Side-chain edits in a minibinder against a bacterial ComFB family protein

The target is a bacterial late competence development protein of the ComFB family, possibly a single domain of it.

Target sequence: MKLKNYMEDAVHDTLTEMLGKRSNLCKCSRCKLDIMAFALNHLPPKYVVTDKGHTYTRVAEMAQQFNADLVVAISKGLKHVGKNPRHDLA

Starting binder sequence: SYNLSPRQQREFDELKKILAGLKTKKEIKAAVMKELRDMYQDQVDKGLISAAEKQENLKYFSGVADVLIDFHFTFNDDGSDDGLTLLLVLIFAN

Computed backbone of the complex, before any changes:
């Protein structure tokens, strides 16, 4: 059993979809983490208890506005990181 | 991922075509907000939402549109319309 902020999974999955096959957005691990950190700090947390990968937060709690909130936060993160990328350069 | 009915897909495609002919954030915002007002007014007329809910939804999606239109112009240098596509999905997916 682990306590987890479900928004970490939601942001990760939504960012992955938004990045897709786009060529003009950096997909390196540092930029992804910077985008996710920005987005998570602009979203209310959703703490849940997980047991071996199971979560009790269902996709059905994701109303239209909840999905828009995710996309908006990630879009702002993409813009923020894109202006000042911090690639893992050593 | 998209989950649009045939009717929703038609409305999506029609608005996407209109937006493709527009060149400024102001024009795109006006077209999107006109579609939202019409869509929510239809829901009010059908008793699905109240007039107050319509106004709350318009205020909320006005902010969403501002962000995604800006995203579109910021990252659209590869010919992609991804910001506008995301906005339209969010509008029409329900």
């Amino acid at each position: 059993m682990k306590l987890k902020n479900y928004m970490e999974d939601a942001v990760h999955d939504t960012l992955t979809e938004m990045l897709g096959k786009r060529s003009n957005l950096c997909k390196c691990s540092r930029c992804k983490l910077d985008i996710m950190a920005f987005a998570l700090n602009h979203l209310p947390p959703k703490y849940v208890v997980t047991d071996k990968g199971h979560t009790y937060t269902r996709v059905a709690e994701m109303a239209q506005q909840f999905n828009a909130d995710l996309v908006v936060a990630i879009s702002k993160g993409l813009k923020h990181v894109g202006k000042n990328p911090r690639h893992d350069l050593a | 991922s998209y989950n649009l009915s045939p009717r929703q897909q038609r409305e999506f495609d029609e608005l996407k075509k209109i937006l493709a002919g527009l060149k400024t954030k102001k024009e795109i915002k006006a077209a999107v907000m006109k579609e939202l007002r019409d869509m929510y007014q239809d829901q009010v007329d059908k008793g699905l939402i109240s007039a107050a809910e319509k106004q709350e939804n318009l205020k909320y999606f006005s902010g969403v549109a501002d962000v995604l239109i800006d995203f579109h112009f910021t990252f659209n240098d590869d010919g992609s319309d991804d910001g506008l596509t995301l906005l339209l999905v969010l509008i029409f997916a329900n």

The structures and binding effects described here all come from prediction, and none has been measured.

Round 1. Y60L, in helix 3 of the binder, brings a large predicted loss. In the starting design, the tyrosine rests against target Q65, A68 and D69, and hydrogen bonds to the D69 side chain and to the backbone of Q65 and D69. Leucine has neither the ring nor the hydroxyl, and the variant cannot be placed reliably on the target. Either missing feature could be responsible, and the starting design remains the current lead.

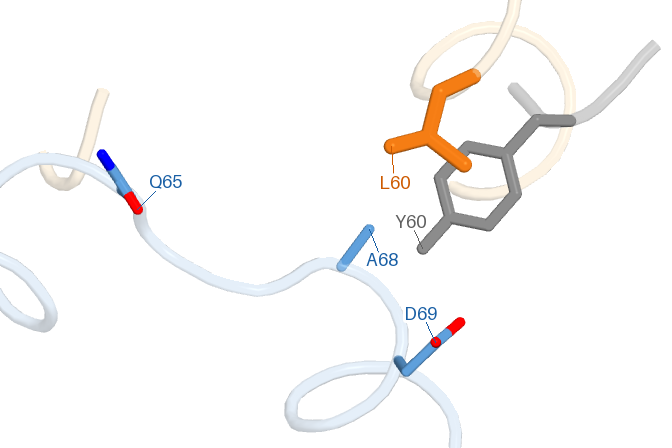
Close-up of Y60L with target Q65, A68 and D69, showing the old side chain in gray, the new one in orange and the target's residues in blue. Throughout, dashed lines are the polar contacts of just the one model drawn; a bond that most other predictions lack is treated as absent in the text.

Round 2. With V67E, further along helix 3, computed binding goes up. Valine packs against target V72 and K76. Glutamate keeps both contacts, adds packing and a hydrogen bond with target S75, and forms a salt bridge with target K79. Its methylene groups probably stand in for valine while its carboxylate reaches the polar groups beyond. Although binder N57 loses its hydrogen bond to target Q65, this variant becomes the current lead.

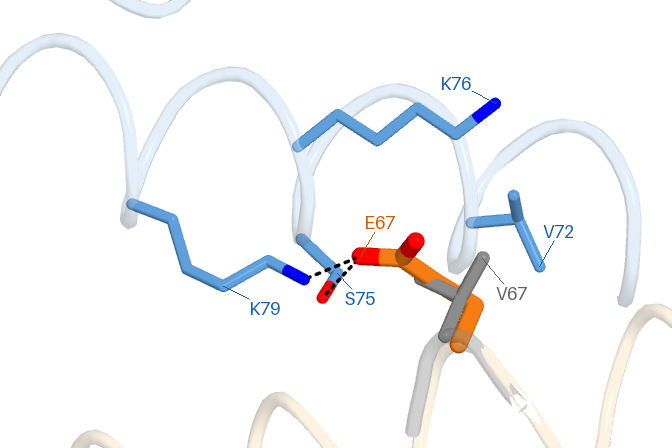
Close-up of V67E with target V72, S75, K76 and K79.

Round 3. Predicted affinity is far lower for R10A+A52K+Y60F, and no dependable bound arrangement emerges. Binder R10 in helix 1 and A52 in helix 3 have no stable contact with the target in the current lead. Suspicion therefore falls on Y60F, which keeps the ring but removes the hydroxyl that can bond to target D69. This round alone cannot separate the three edits, and none is kept.

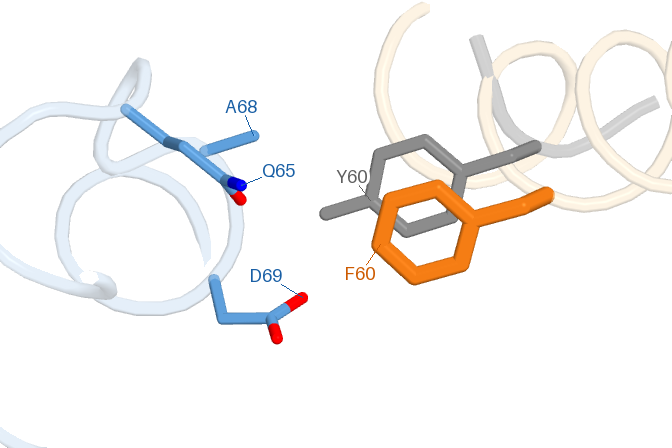
Close-up of Y60F with target Q65, A68 and D69.

Round 4. Y2R+E67Y+F71H greatly reduces predicted binding. Binder Y2, in the N-terminal loop, has no persistent target contact, but the other two positions lie on the binding face of helix 3. Tyrosine at 67 removes the charge paired with target K79, and histidine at 71 puts a smaller, more polar ring where phenylalanine lies against target S75 and L78. The variant's placement is too uncertain to show which change matters, and it is set aside.

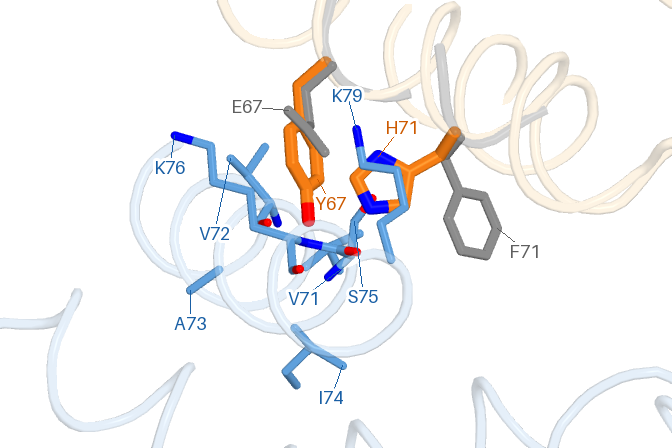
Close-up of E67Y+F71H, laid onto the current lead's pose, with target V71, V72, A73, I74, S75, K76 and K79.

Round 5. Computed binding goes down with E67D. Aspartate carries the same charge on a side chain one methylene shorter. It still touches target V72 and forms a salt bridge with target K76, but it gives up the contacts with S75 and the bridge to K79. Reach thus appears to matter as well as charge, and the current lead retains glutamate.

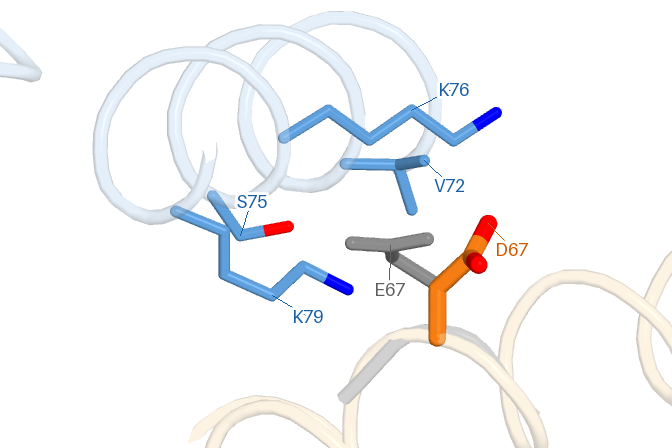
Close-up of E67D with target V72, S75, K76 and K79.

Round 6. The combination E67I+F75Q+D77L gives a large predicted loss, leaving the bound geometry unresolved. Isoleucine cannot make the polar bonds of E67. Glutamine replaces a ring at the end of helix 3 that packs against target L25, L78 and K79, and leucine removes the loop side chain that hydrogen bonds to target N24. Any of these could contribute, and all three are dropped.

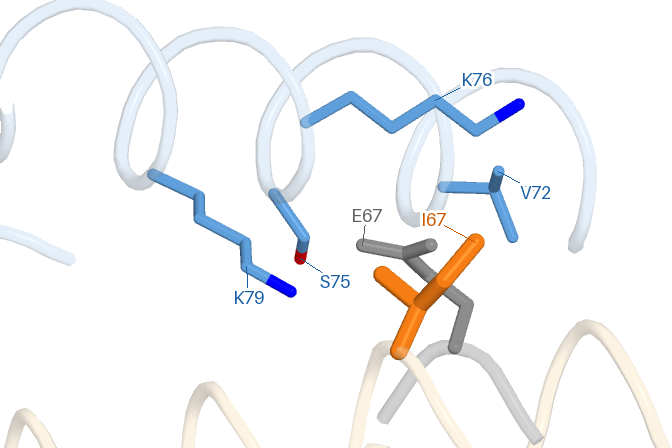
Close-up of E67I with target V72, S75, K76 and K79.

Round 7. V32I leaves predicted binding essentially unchanged. The edit adds one carbon in helix 2, where neither side chain holds a contact with the target. Elsewhere, binder L86 gains packing against target V71, and binder D82 loses its salt bridge with target R22. The current lead keeps valine.

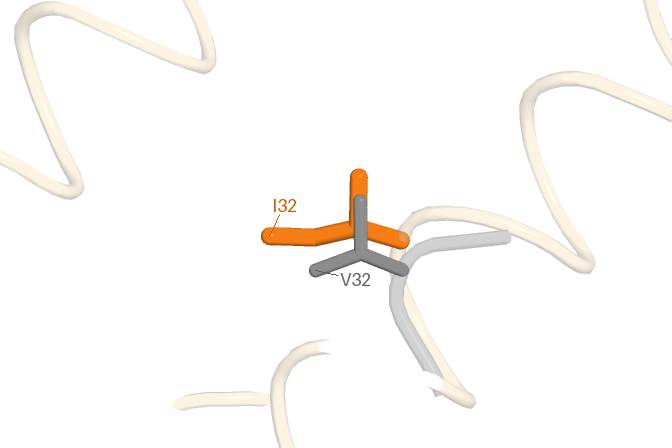
Close-up of V32I, with no target residue near enough to be drawn.

Round 8. For N76D, in the loop after helix 3, predicted affinity is about the same. Asparagine has no lasting target contact, whereas aspartate forms a salt bridge with target R22. Binder D77 also gains a hydrogen bond to target S23, and binder L86 touches target V71. The charge pair may be too exposed to water to add much, and the edit is not adopted in this round.

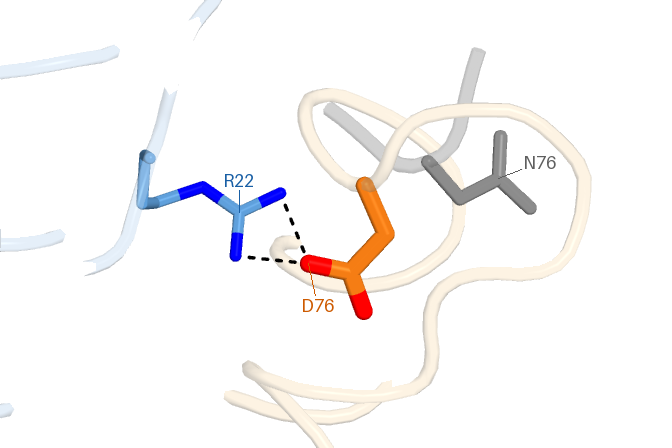
Close-up of N76D with target R22.

Round 9. A52K on its own makes no appreciable difference to computed binding. Neither alanine nor lysine engages the target from this part of helix 3, and the only new contact is again between binder L86 and target V71. The edit is not kept, but it now looks an unlikely cause of the loss in round 3.

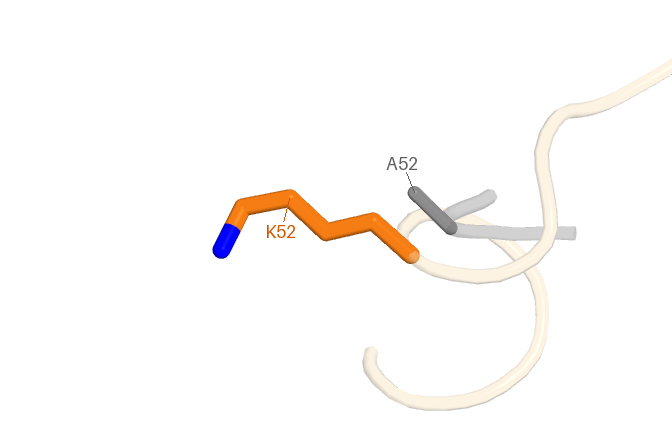
Close-up of A52K, with no target residue near enough to be drawn.

Round 10. L86H, in helix 4, yields a predicted gain. Leucine packs against target M18, whereas histidine lies against target E17, and the binder shifts on the target. Binder F61 gains contact with target Q65, and binder D77 hydrogen bonds to the side chain and backbone of target S23. In exchange, binder Y60 loses its bond to the backbone of target D69, and binder E67 and L68 lose packing against target S75 and V71, respectively. A polar ring may suit the acidic E17, although the benefit could equally come from the repositioning. This variant becomes the current lead.

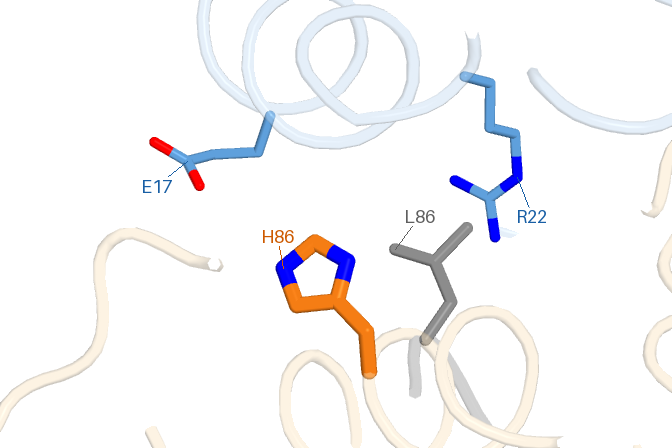
Close-up of L86H with target E17 and R22, the old binder laid onto the new pose.

Round 11. Predicted binding is sharply reduced by E67A, and the model finds no convincing placement. A methyl group cannot reproduce the hydrogen bond to target S75 or the salt bridge with K79, and it offers little surface to V72 and K76. Since uncharged valine supports a complex in the starting design, lost packing probably matters alongside lost charge. Glutamate stays.

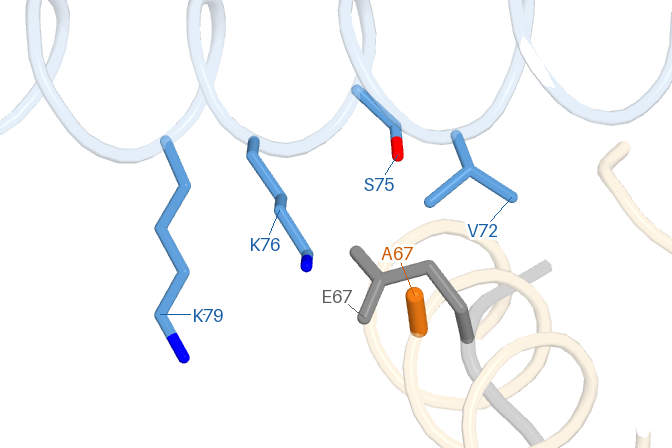
Close-up of E67A with target V72, S75, K76 and K79.

Round 12. Y60F, now made alone, produces a large predicted loss. In the current lead, tyrosine packs against target Q65 and A68 and hydrogen bonds to D69 and the backbone of Q65. Phenylalanine lacks only the hydroxyl, yet no trustworthy complex is obtained. Together with Y60L, this suggests that hydrophobic bulk is insufficient without the hydrogen-bonding group, which could also account for round 3. Tyrosine is retained.

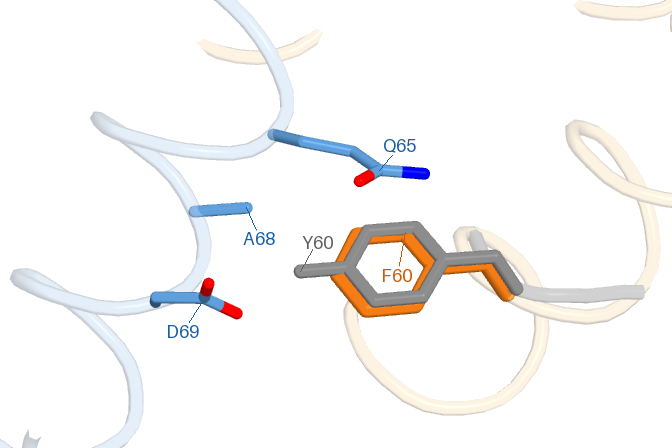
Close-up of Y60F, laid onto the current lead's pose, with target Q65, A68 and D69.

Round 13. With T74I+N76D+D81N, predicted affinity is higher. Near the end of helix 3, isoleucine packs against target K79, which threonine does not stably contact. D76 turns a marginal contact with target N24 into a salt bridge with R22, while loop position 81 stays clear of the target. Binder N3 and Y40 gain hydrogen bonds to target E17 and Q64, respectively, and binder D77 loses its contacts with target S23 and N24. Isoleucine plausibly suits the aliphatic stem of the lysine, but no single edit can be credited, and N76D alone was neutral in an earlier lead. All three pass into the current lead.

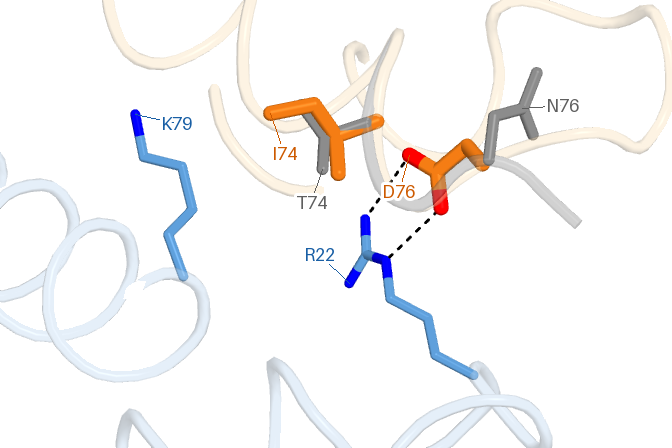
Close-up of N76D+T74I with target R22 and K79.

Round 14. Computed binding falls steeply with E35Y. This helix 2 position has no stable target contact as either residue, yet the binder moves. Binder Y2 leaves target K21 for N67, binder L68 regains contact with target V71, and the hydrogen bonds from binder N3 and Y40 disappear. The effect seems indirect, and the contacts do not explain how it arises. The edit is discarded.

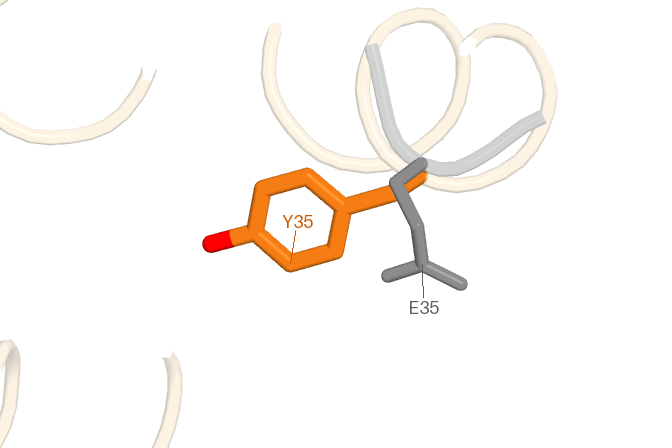
Close-up of E35Y, the old binder laid onto the new pose, with no target residue near enough to be drawn.

Round 15. Predicted binding is about unchanged by L15F. The larger aromatic side chain in helix 1, like the leucine it replaces, makes no sustained contact with the target. The hydrogen bond between binder N3 and target E17 is lost, which suggests that it contributes little. The current lead stands.

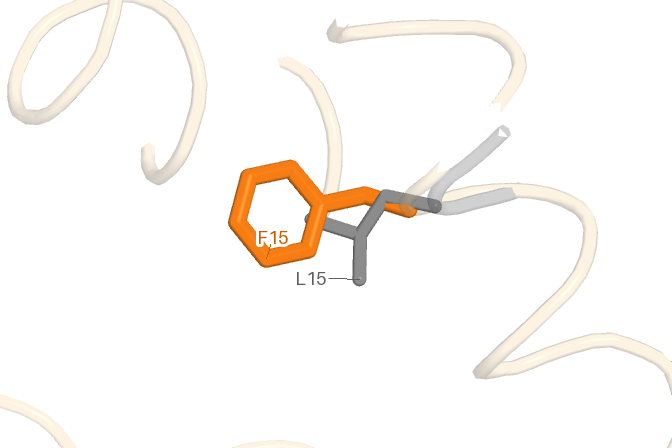
Close-up of L15F, with no target residue near enough to be drawn.

Round 16. A52K, repeated on the current lead, gives neither a clear predicted gain nor a loss. As in round 9, the lysine finds no partner on the target, so alanine is kept.

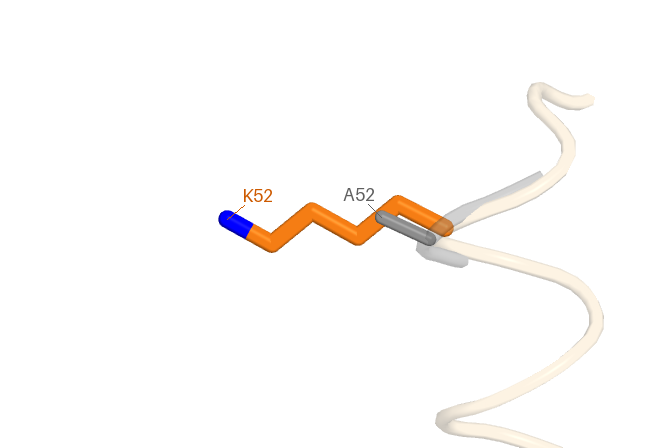
Close-up of A52K, with no target residue near enough to be drawn.

The best design overall is the one from round 13, which carries V67E+T74I+N76D+D81N+L86H. Its predicted binding is far better than that of the starting design, and its interface is modelled with confidence.

Final binder sequence: SYNLSPRQQREFDELKKILAGLKTKKEIKAAVMKELRDMYQDQVDKGLISAAEKQENLKYFSGVADELIDFHFIFDDDGSNDGLTHLLVLIFAN

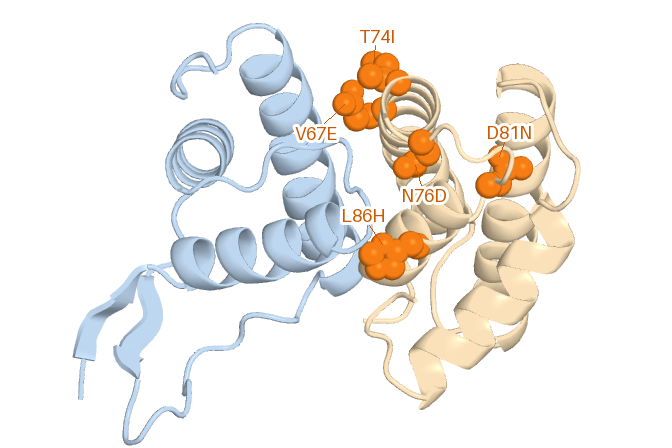
The whole final complex, with the target in pale blue, the binder in pale orange and the side chains that differ from the start as orange spheres.

The predictions favor a binder that lays helix 3 along the target helix running from Q64 to K79, pairing nonpolar contact with well-placed polar groups. Binder position 60 calls for tyrosine, with its ring on target Q65 and A68 and its hydroxyl available to D69. Position 67 does best with glutamate, which covers target V72 and K76 and reaches S75 and K79. Around these, binder F61, V64, F71 and F75 pack against a surface that includes target A68, V72, L78 and L25, and binder D70 also pairs with K79, though none of these five is tested alone. At the edges, the predictions prefer histidine to leucine at 86, beside target E17, and favor I74 and D76, facing target K79 and R22, as a set with N81.

The predictions argue against removing the hydroxyl at 60, shortening 67 to aspartate or alanine, and placing tyrosine at 35, even though that position has no stable target contact. The combined edits that replace F71 or F75 with polar residues also fare poorly, but both alter E67 as well. The edits tried at 15, 32 and 52, away from the interface, offer no predicted advantage.